Q: What is the target?

A: It is a cyclic nucleotide-binding domain-containing protein from Betaproteobacteria, possibly just one domain of it.

Q: Here is its sequence: MSNFQIEEFSAGQTIFKLGDPATHLYFLEKGEVELIDKNERVFGVIPQGQSFGEAAILSGGIRGASIRAKGDVLCKKINNQEAAELLSTYSPLLVVIMEALLLQQTMNNAVKNT

And here is the starting antibody Fv: VH: EVQLEQSGAELMKPGASVKISCKATGYNFTLYMIEWIKQRPGHSLEWIGEIYVGSGKTYYNEKVKGKVTFTADASSNTAYMQLSSLTSEDSAVYYCARYSKDGNYWGQGTTLTVSS VL: DIELTQSPATLSVTPGDSVSLSCRASQSVETLLHWYQQKSHESPRLLIKYATTRLSGIPSRFSGSGSGTDFTLSINSVETEDFGVYFCQQINSYPYTFGGGTKLDIK

This is the structural model for those sequences.
Amino acid sequence: MSNFQIEEFSAGQTIFKLGDPATHLYFLEKGEVELIDKNERVFGVIPQGQSFGEAAILSGGIRGASIRAKGDVLCKKINNQEAAELLSTYSPLLVVIMEALLLQQTMNNAVKNT
Amino acid sequence: EVQLEQSGAELMKPGASVKISCKATGYNFTLYMIEWIKQRPGHSLEWIGEIYVGSGKTYYNEKVKGKVTFTADASSNTAYMQLSSLTSEDSAVYYCARYSKDGNYWGQGTTLTVSS
Amino acid sequence: DIELTQSPATLSVTPGDSVSLSCRASQSVETLLHWYQQKSHESPRLLIKYATTRLSGIPSRFSGSGSGTDFTLSINSVETEDFGVYFCQQINSYPYTFGGGTKLDIK
């Protein structure tokens, strides 16, 4: 249960870029982050209390958007291996459900970027 | 430099409502949140909740639901906390604060006294 | 809600003494524990974030340790400006909660 790392980001700092390998899952503890598309447009804001970077759950997952700190931001993060371990402590079915939802989200994002 | 300046002390009667202000200077107000903390005399600090100024998202401690409302006015760089149906248990010093990676910033506090 | 229990409630010491203040959480808060100092008639001041990280401008005589449920704030060689009340706060889970405080008094 104590596999989280804490990382803070300053306003305007990039957390990860579109196309990067998805190595970590993030939980937004304080602050907000912006979702940025391939054309450098902000297309969403993730509020405090939510997660982002869920592509880390997928084997070989790739970042589908860039994420930038809107103001100062506090995150908990888990590498992809630790994320898989965390999910497996509850049920293999949860992993299957999460992968299906992430696939659907990836397809929806591809449609929006066309 | 970041500063949070709160409105002055309030003396109120039970059942009334009051609105406490927190004016922010020295940073881009709409990028950050403002949180509110209560301290009754002889008691510890109590987190009331927070507002993200740009998005308008609010988060309240369950214990104050229905009592407290947060708002913000980006044009005046001011956050507000309204307390309704005041009782003597609402008598306290109220602080606004802002999270920062380099340390928290706090207002000077606003004393609210509710007496019959 | 996560309860934070601070002990002792009051410490009476002479400048130059070294002290340790305890904060115990009702469940693990990992390292998401802050320490504040509040002097009379002042707003709280953040001293230590994330259990161990001292803020810029905080004297090195202040240090924090612990993780999980047991946390300690240490003040090595107390100075007269250090008297006041010390609070711990957890930010691991909603709602954020504070301990009851430890008052550091001059003997």

Where is the site?

A: It spans strands and loops, with charged E8, K30, E32, K70, D72 and K76 alongside hydrophobic I6, V45 and L74. Numbering is sequential along each chain; antibody residues are marked heavy or light, and the rest are the target's. All structures and binding effects here are computed predictions, not experimental findings.

Q: Round 1 is heavy S55K+S100L. These serines hydrogen-bond to E32 and D72, respectively. What happens?

A: It is a large predicted loss. No reliable pose emerges, so contacts cannot explain it.

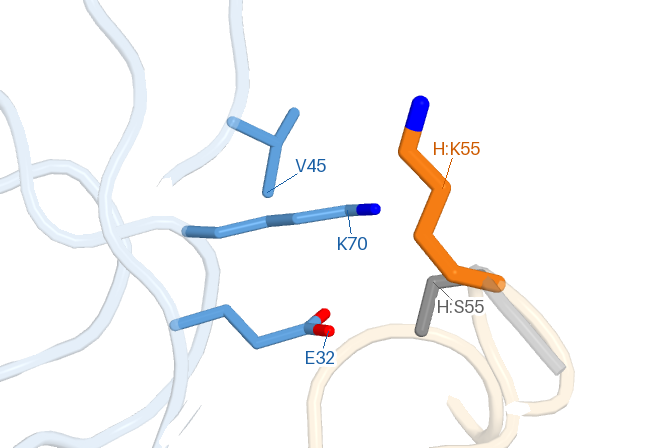
Heavy S55K overlaid on the earlier pose near target E32, V45 and K70, with the old side chain gray, the new orange and the target blue. These views use one predicted model apiece and draw its polar contacts as dashes; the description keeps to bonds found in a majority of the models.

Q: Round 2 is heavy N28T+L31D. The asparagine has no stable contact, and the leucine rests against K70. How does it fare?

A: A large predicted gain makes this the baseline. Heavy T28 stays uninvolved, heavy D31 still meets K70, and heavy Y32 adds a hydrogen bond to D72's backbone. An acid beside lysine plausibly helps, though neither substitution appears alone.

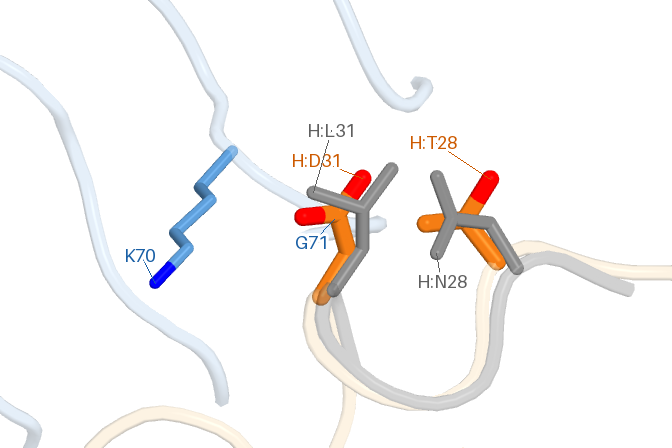
Heavy N28T+L31D with target K70 and G71.

Q: Round 3 combines heavy Y59I+K101H with light Y50W+Y94F. Heavy Y59 and light Y94 hydrogen-bond to Q48, while heavy K101 and light Y50 contact E8. The result?

A: It is predicted to impair binding greatly. The pose is uncertain, leaving the cause open.

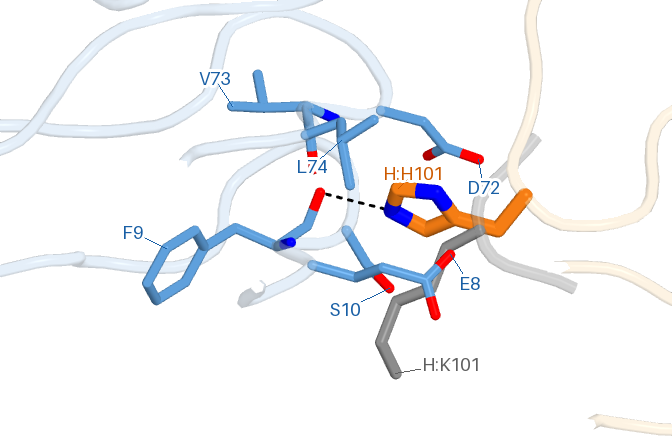
Heavy K101H near target E8, S10 and D72.

Q: Round 4 pairs heavy S55R with light E30D. The serine bonds to E32; the glutamate grazes the target's N-terminus. What follows?

A: The predicted loss is large. Arginine forms a salt bridge with E32, but heavy Y52 and heavy K57 lose contacts, suggesting that its bulk disturbs the loop.

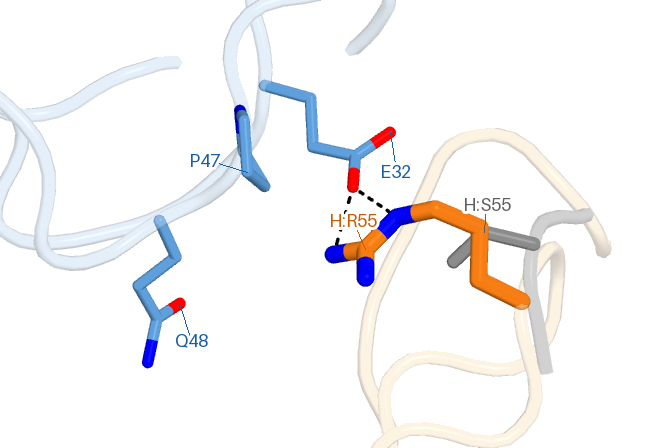
Heavy S55R near target E32, P47 and Q48.

Q: What about round 5, heavy Y32E+S100R? Both original residues hydrogen-bond to D72.

A: This is predicted to impair binding sharply. Both positions lose those bonds: the glutamate disengages, perhaps repelled by D72, and the arginine only brushes E8 and D72.

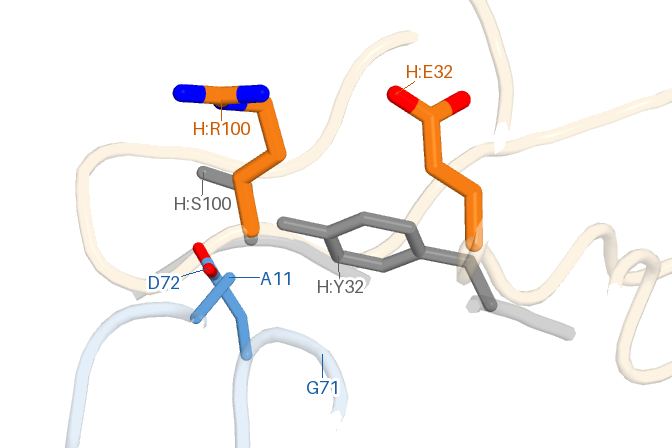
Heavy Y32E+S100R near target A11, G71 and D72.

Q: Round 6 is heavy M33N+G54Y. The methionine grazes G31, and the glycine has no lasting contact. What changes?

A: It is predicted to improve binding and becomes the baseline. Heavy N33 brushes K30, heavy Y54 lies against V45 and K70, and heavy D31 gains a salt bridge with K70. The ring probably helps by covering nonpolar surface.

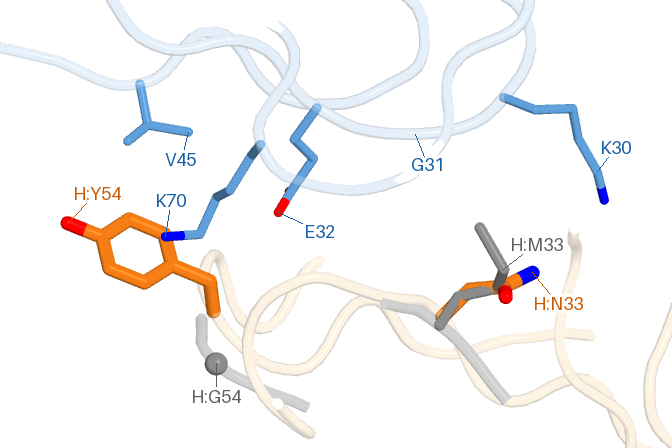
Heavy M33N+G54Y near target K30, V45 and K70.

Q: Round 7 joins heavy T30S and light K49R. The threonine skims K70; the framework lysine pairs with E8. Any effect?

A: There is a predicted loss. Both interactions persist, so the contacts offer no clear reason.

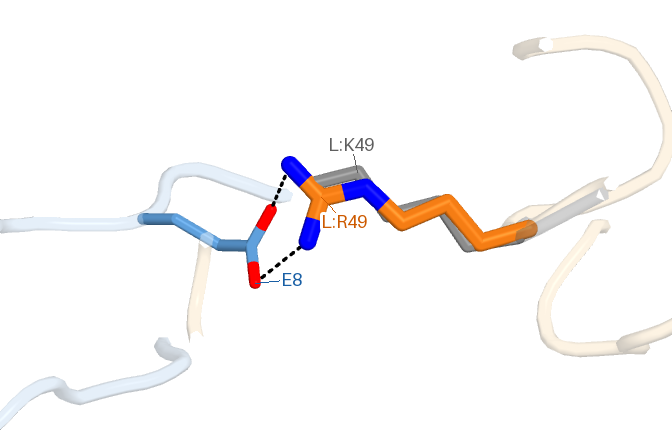
Light K49R beside target E8.

Q: Round 8 is light L32P+Y96F, at residues touching I6 and K30, respectively. How does it compare?

A: It brings a large predicted loss. Those contacts remain, but heavy Y32 and heavy Y99 lose hydrogen bonds to the target's backbone, possibly reflecting a shifted fit.

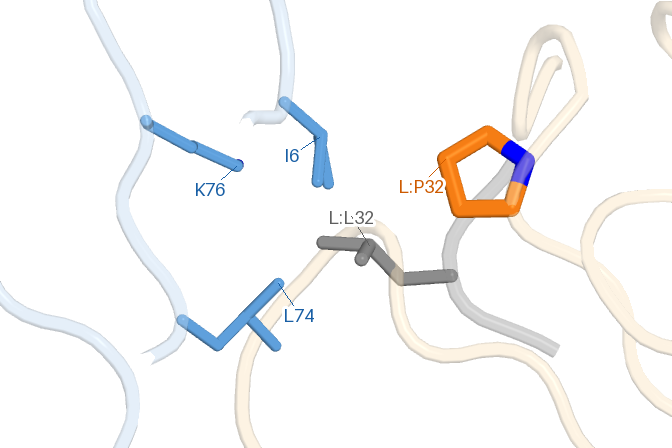
Light L32P near target I6, L74 and K76.

Q: Round 9 combines heavy Y52S with light Y50H+I91F+Y96E. Heavy Y52 contacts G31, E32 and Q48; light Y50 contacts I6, E8 and L74; light I91 grazes L74; light Y96 meets K30. The result?

A: A predicted gain carries all four into the baseline. Heavy S52 hydrogen-bonds to E32, light H50 keeps the packing without the E8 hydrogen bond, and light F91 presses against K30 and L74. Light E96 forms a salt bridge with K30, while heavy E50 switches from K30 to Q48. Fuller packing and rearranged charge pairing may both contribute.

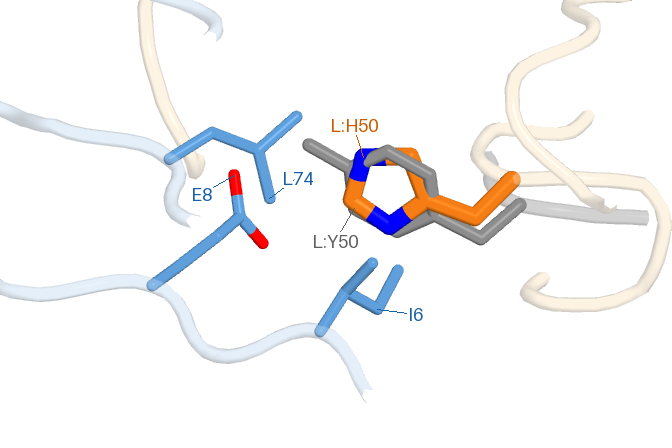
Light Y50H near target I6, E8 and L74.

Q: Round 10 is heavy Y32I+S52G+Y99K with light F91Y. The heavy residues hydrogen-bond to D72, E32 and E8, respectively, and the phenylalanine covers K30 and L74. What happens?

A: The predicted loss is large, with no dependable pose to interpret.

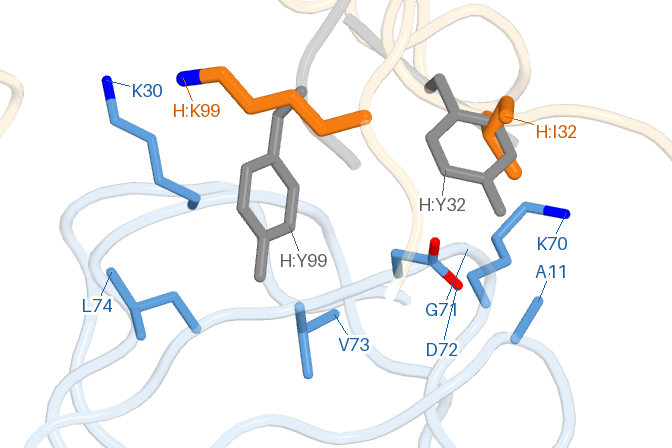
Heavy Y32I+Y99K near target K30, G71, D72 and V73.

Q: And round 11, heavy T30I+K101Y? The threonine skims K70; the lysine lies along E8, S10 and D72.

A: The pair is predicted to impair binding severely. The antibody's placement is too uncertain to say why.

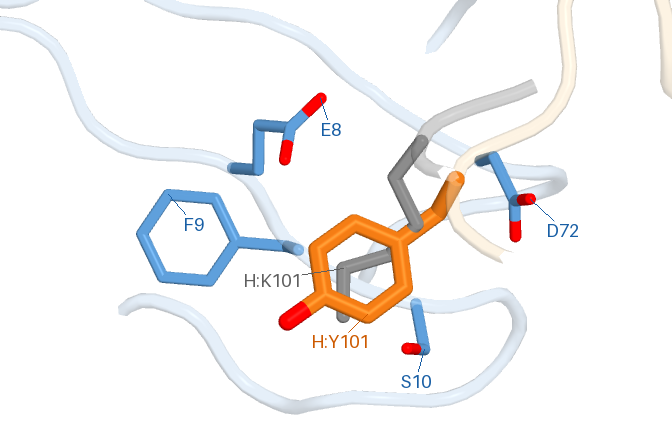
Heavy K101Y near target E8, S10 and D72.

Q: Round 12 pairs heavy Y32V with light L32F. The tyrosine holds G71 and D72; the leucine touches I6 and E29. What follows?

A: A large predicted loss results. The phenylalanine meets I6 and K76, but the valine makes no stable contact. Losing the D72 hydrogen bonds is a likely cost.

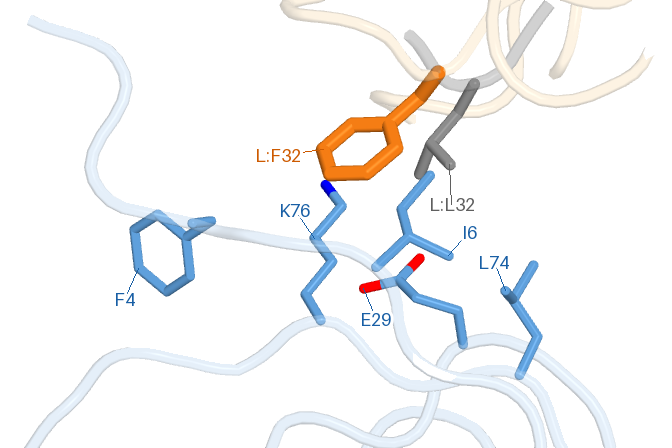
Light L32F near target I6, E29 and K76.

Q: Round 13 is heavy Y59F+S100Y+K101M with light L32F. The original residues' partners include Q48, D72, S10 and I6, respectively. How does it fare?

A: It is predicted to impair binding greatly. Without a trustworthy pose, no single substitution can be blamed.

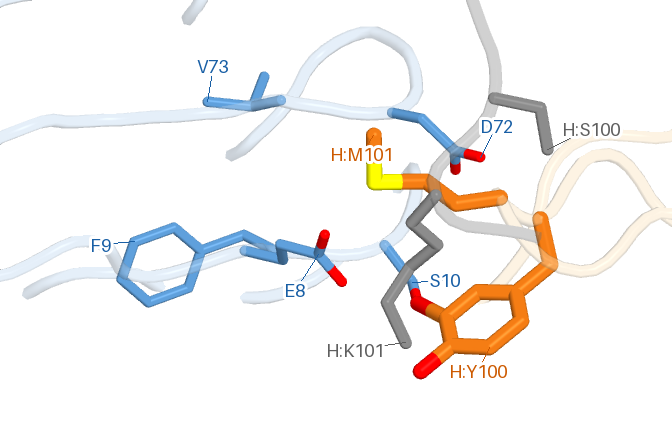
Heavy S100Y+K101M near target E8, S10 and D72.

Q: Round 14 is heavy Y54H+Y99R. The first tyrosine covers V45 and K70; the second contacts E8, K30 and D72 through L74. The outcome?

A: It is a large predicted loss, and the pose is unresolved, so the reason is unclear.

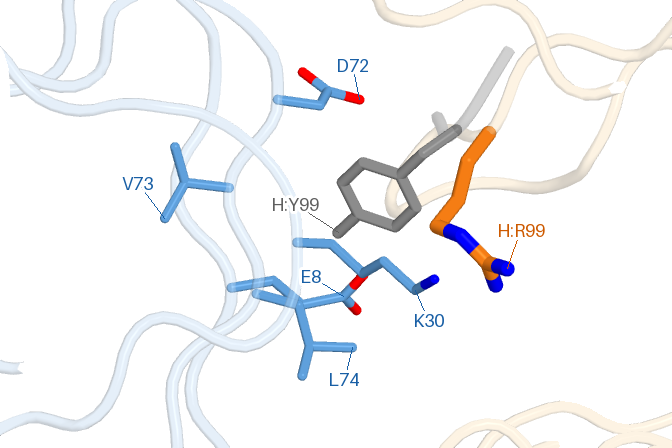
Heavy Y99R near target E8, K30 and D72.

Q: Round 15 is heavy Y32Q+S52D, at residues hydrogen-bonded to D72 and E32, respectively. What changes?

A: This gives a predicted loss. Glutamine keeps the packing and the bond to D72's backbone, but not to its side chain. The new aspartate sits near E32, probably causing repulsion.

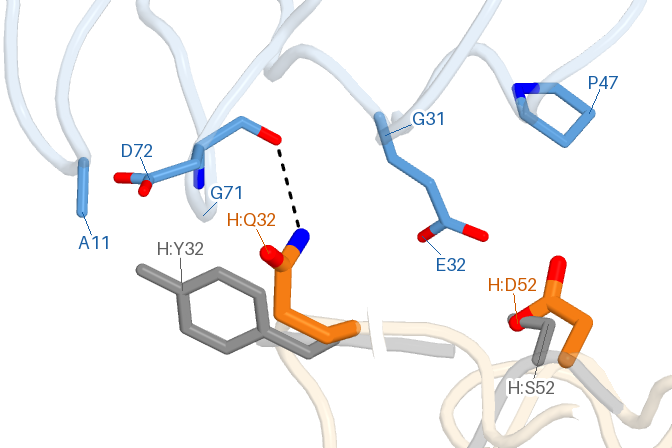
Heavy Y32Q+S52D near target E32, G71 and D72.

Q: Round 16 combines heavy Y54N+Y59I with light E30H+F91W. The tyrosines contact V45, K70 and Q48, the glutamate pairs with K76, and the phenylalanine covers K30 and L74. What happens?

A: The predicted loss is large. Tryptophan keeps that packing, but heavy N54 lacks the V45 contact, heavy I59 leaves Q48, and light H30 meets S2 and F4 without the salt bridge. These costs may add up.

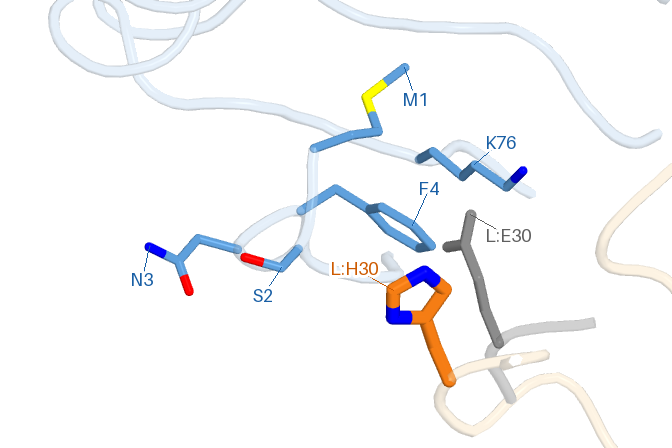
Light E30H near target S2, F4 and K76.

Q: Which design is best overall?

A: The round 9 baseline, a large predicted gain over the start, with a confidently modelled interface. It carries heavy N28T+L31D+M33N+Y52S+G54Y and light Y50H+I91F+Y96E.

Its sequence is: VH: EVQLEQSGAELMKPGASVKISCKATGYTFTDYNIEWIKQRPGHSLEWIGEISVYSGKTYYNEKVKGKVTFTADASSNTAYMQLSSLTSEDSAVYYCARYSKDGNYWGQGTTLTVSS VL: DIELTQSPATLSVTPGDSVSLSCRASQSVETLLHWYQQKSHESPRLLIKHATTRLSGIPSRFSGSGSGTDFTLSINSVETEDFGVYFCQQFNSYPETFGGGTKLDIK

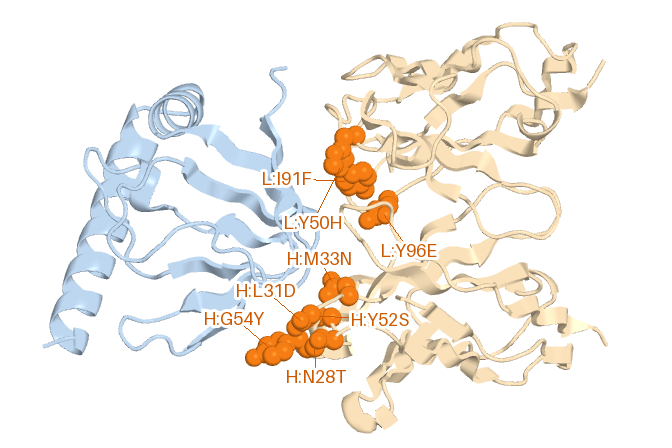
The final complex, with the target pale blue, the antibody pale orange and side chains differing from the start as orange spheres.

Q: What does this target want from a binder?

A: The predictions favor acids facing its lysines: heavy D31 at K70, heavy E35 and light E96 at K30, and light E30 at K76. They favor aromatics on its nonpolar patches, heavy Y54 over V45 and light F91 over L74. Heavy Y32, Y99, S100 and K101 supply packing and hydrogen bonds around target D72, while small, neutral heavy S52 suits E32 and heavy Y59 holds Q48.

They disfavor replacing the residues around D72, enlarging heavy S55, or placing an acid at heavy 52. Because substitutions always come in groups, each of these preferences remains an inference.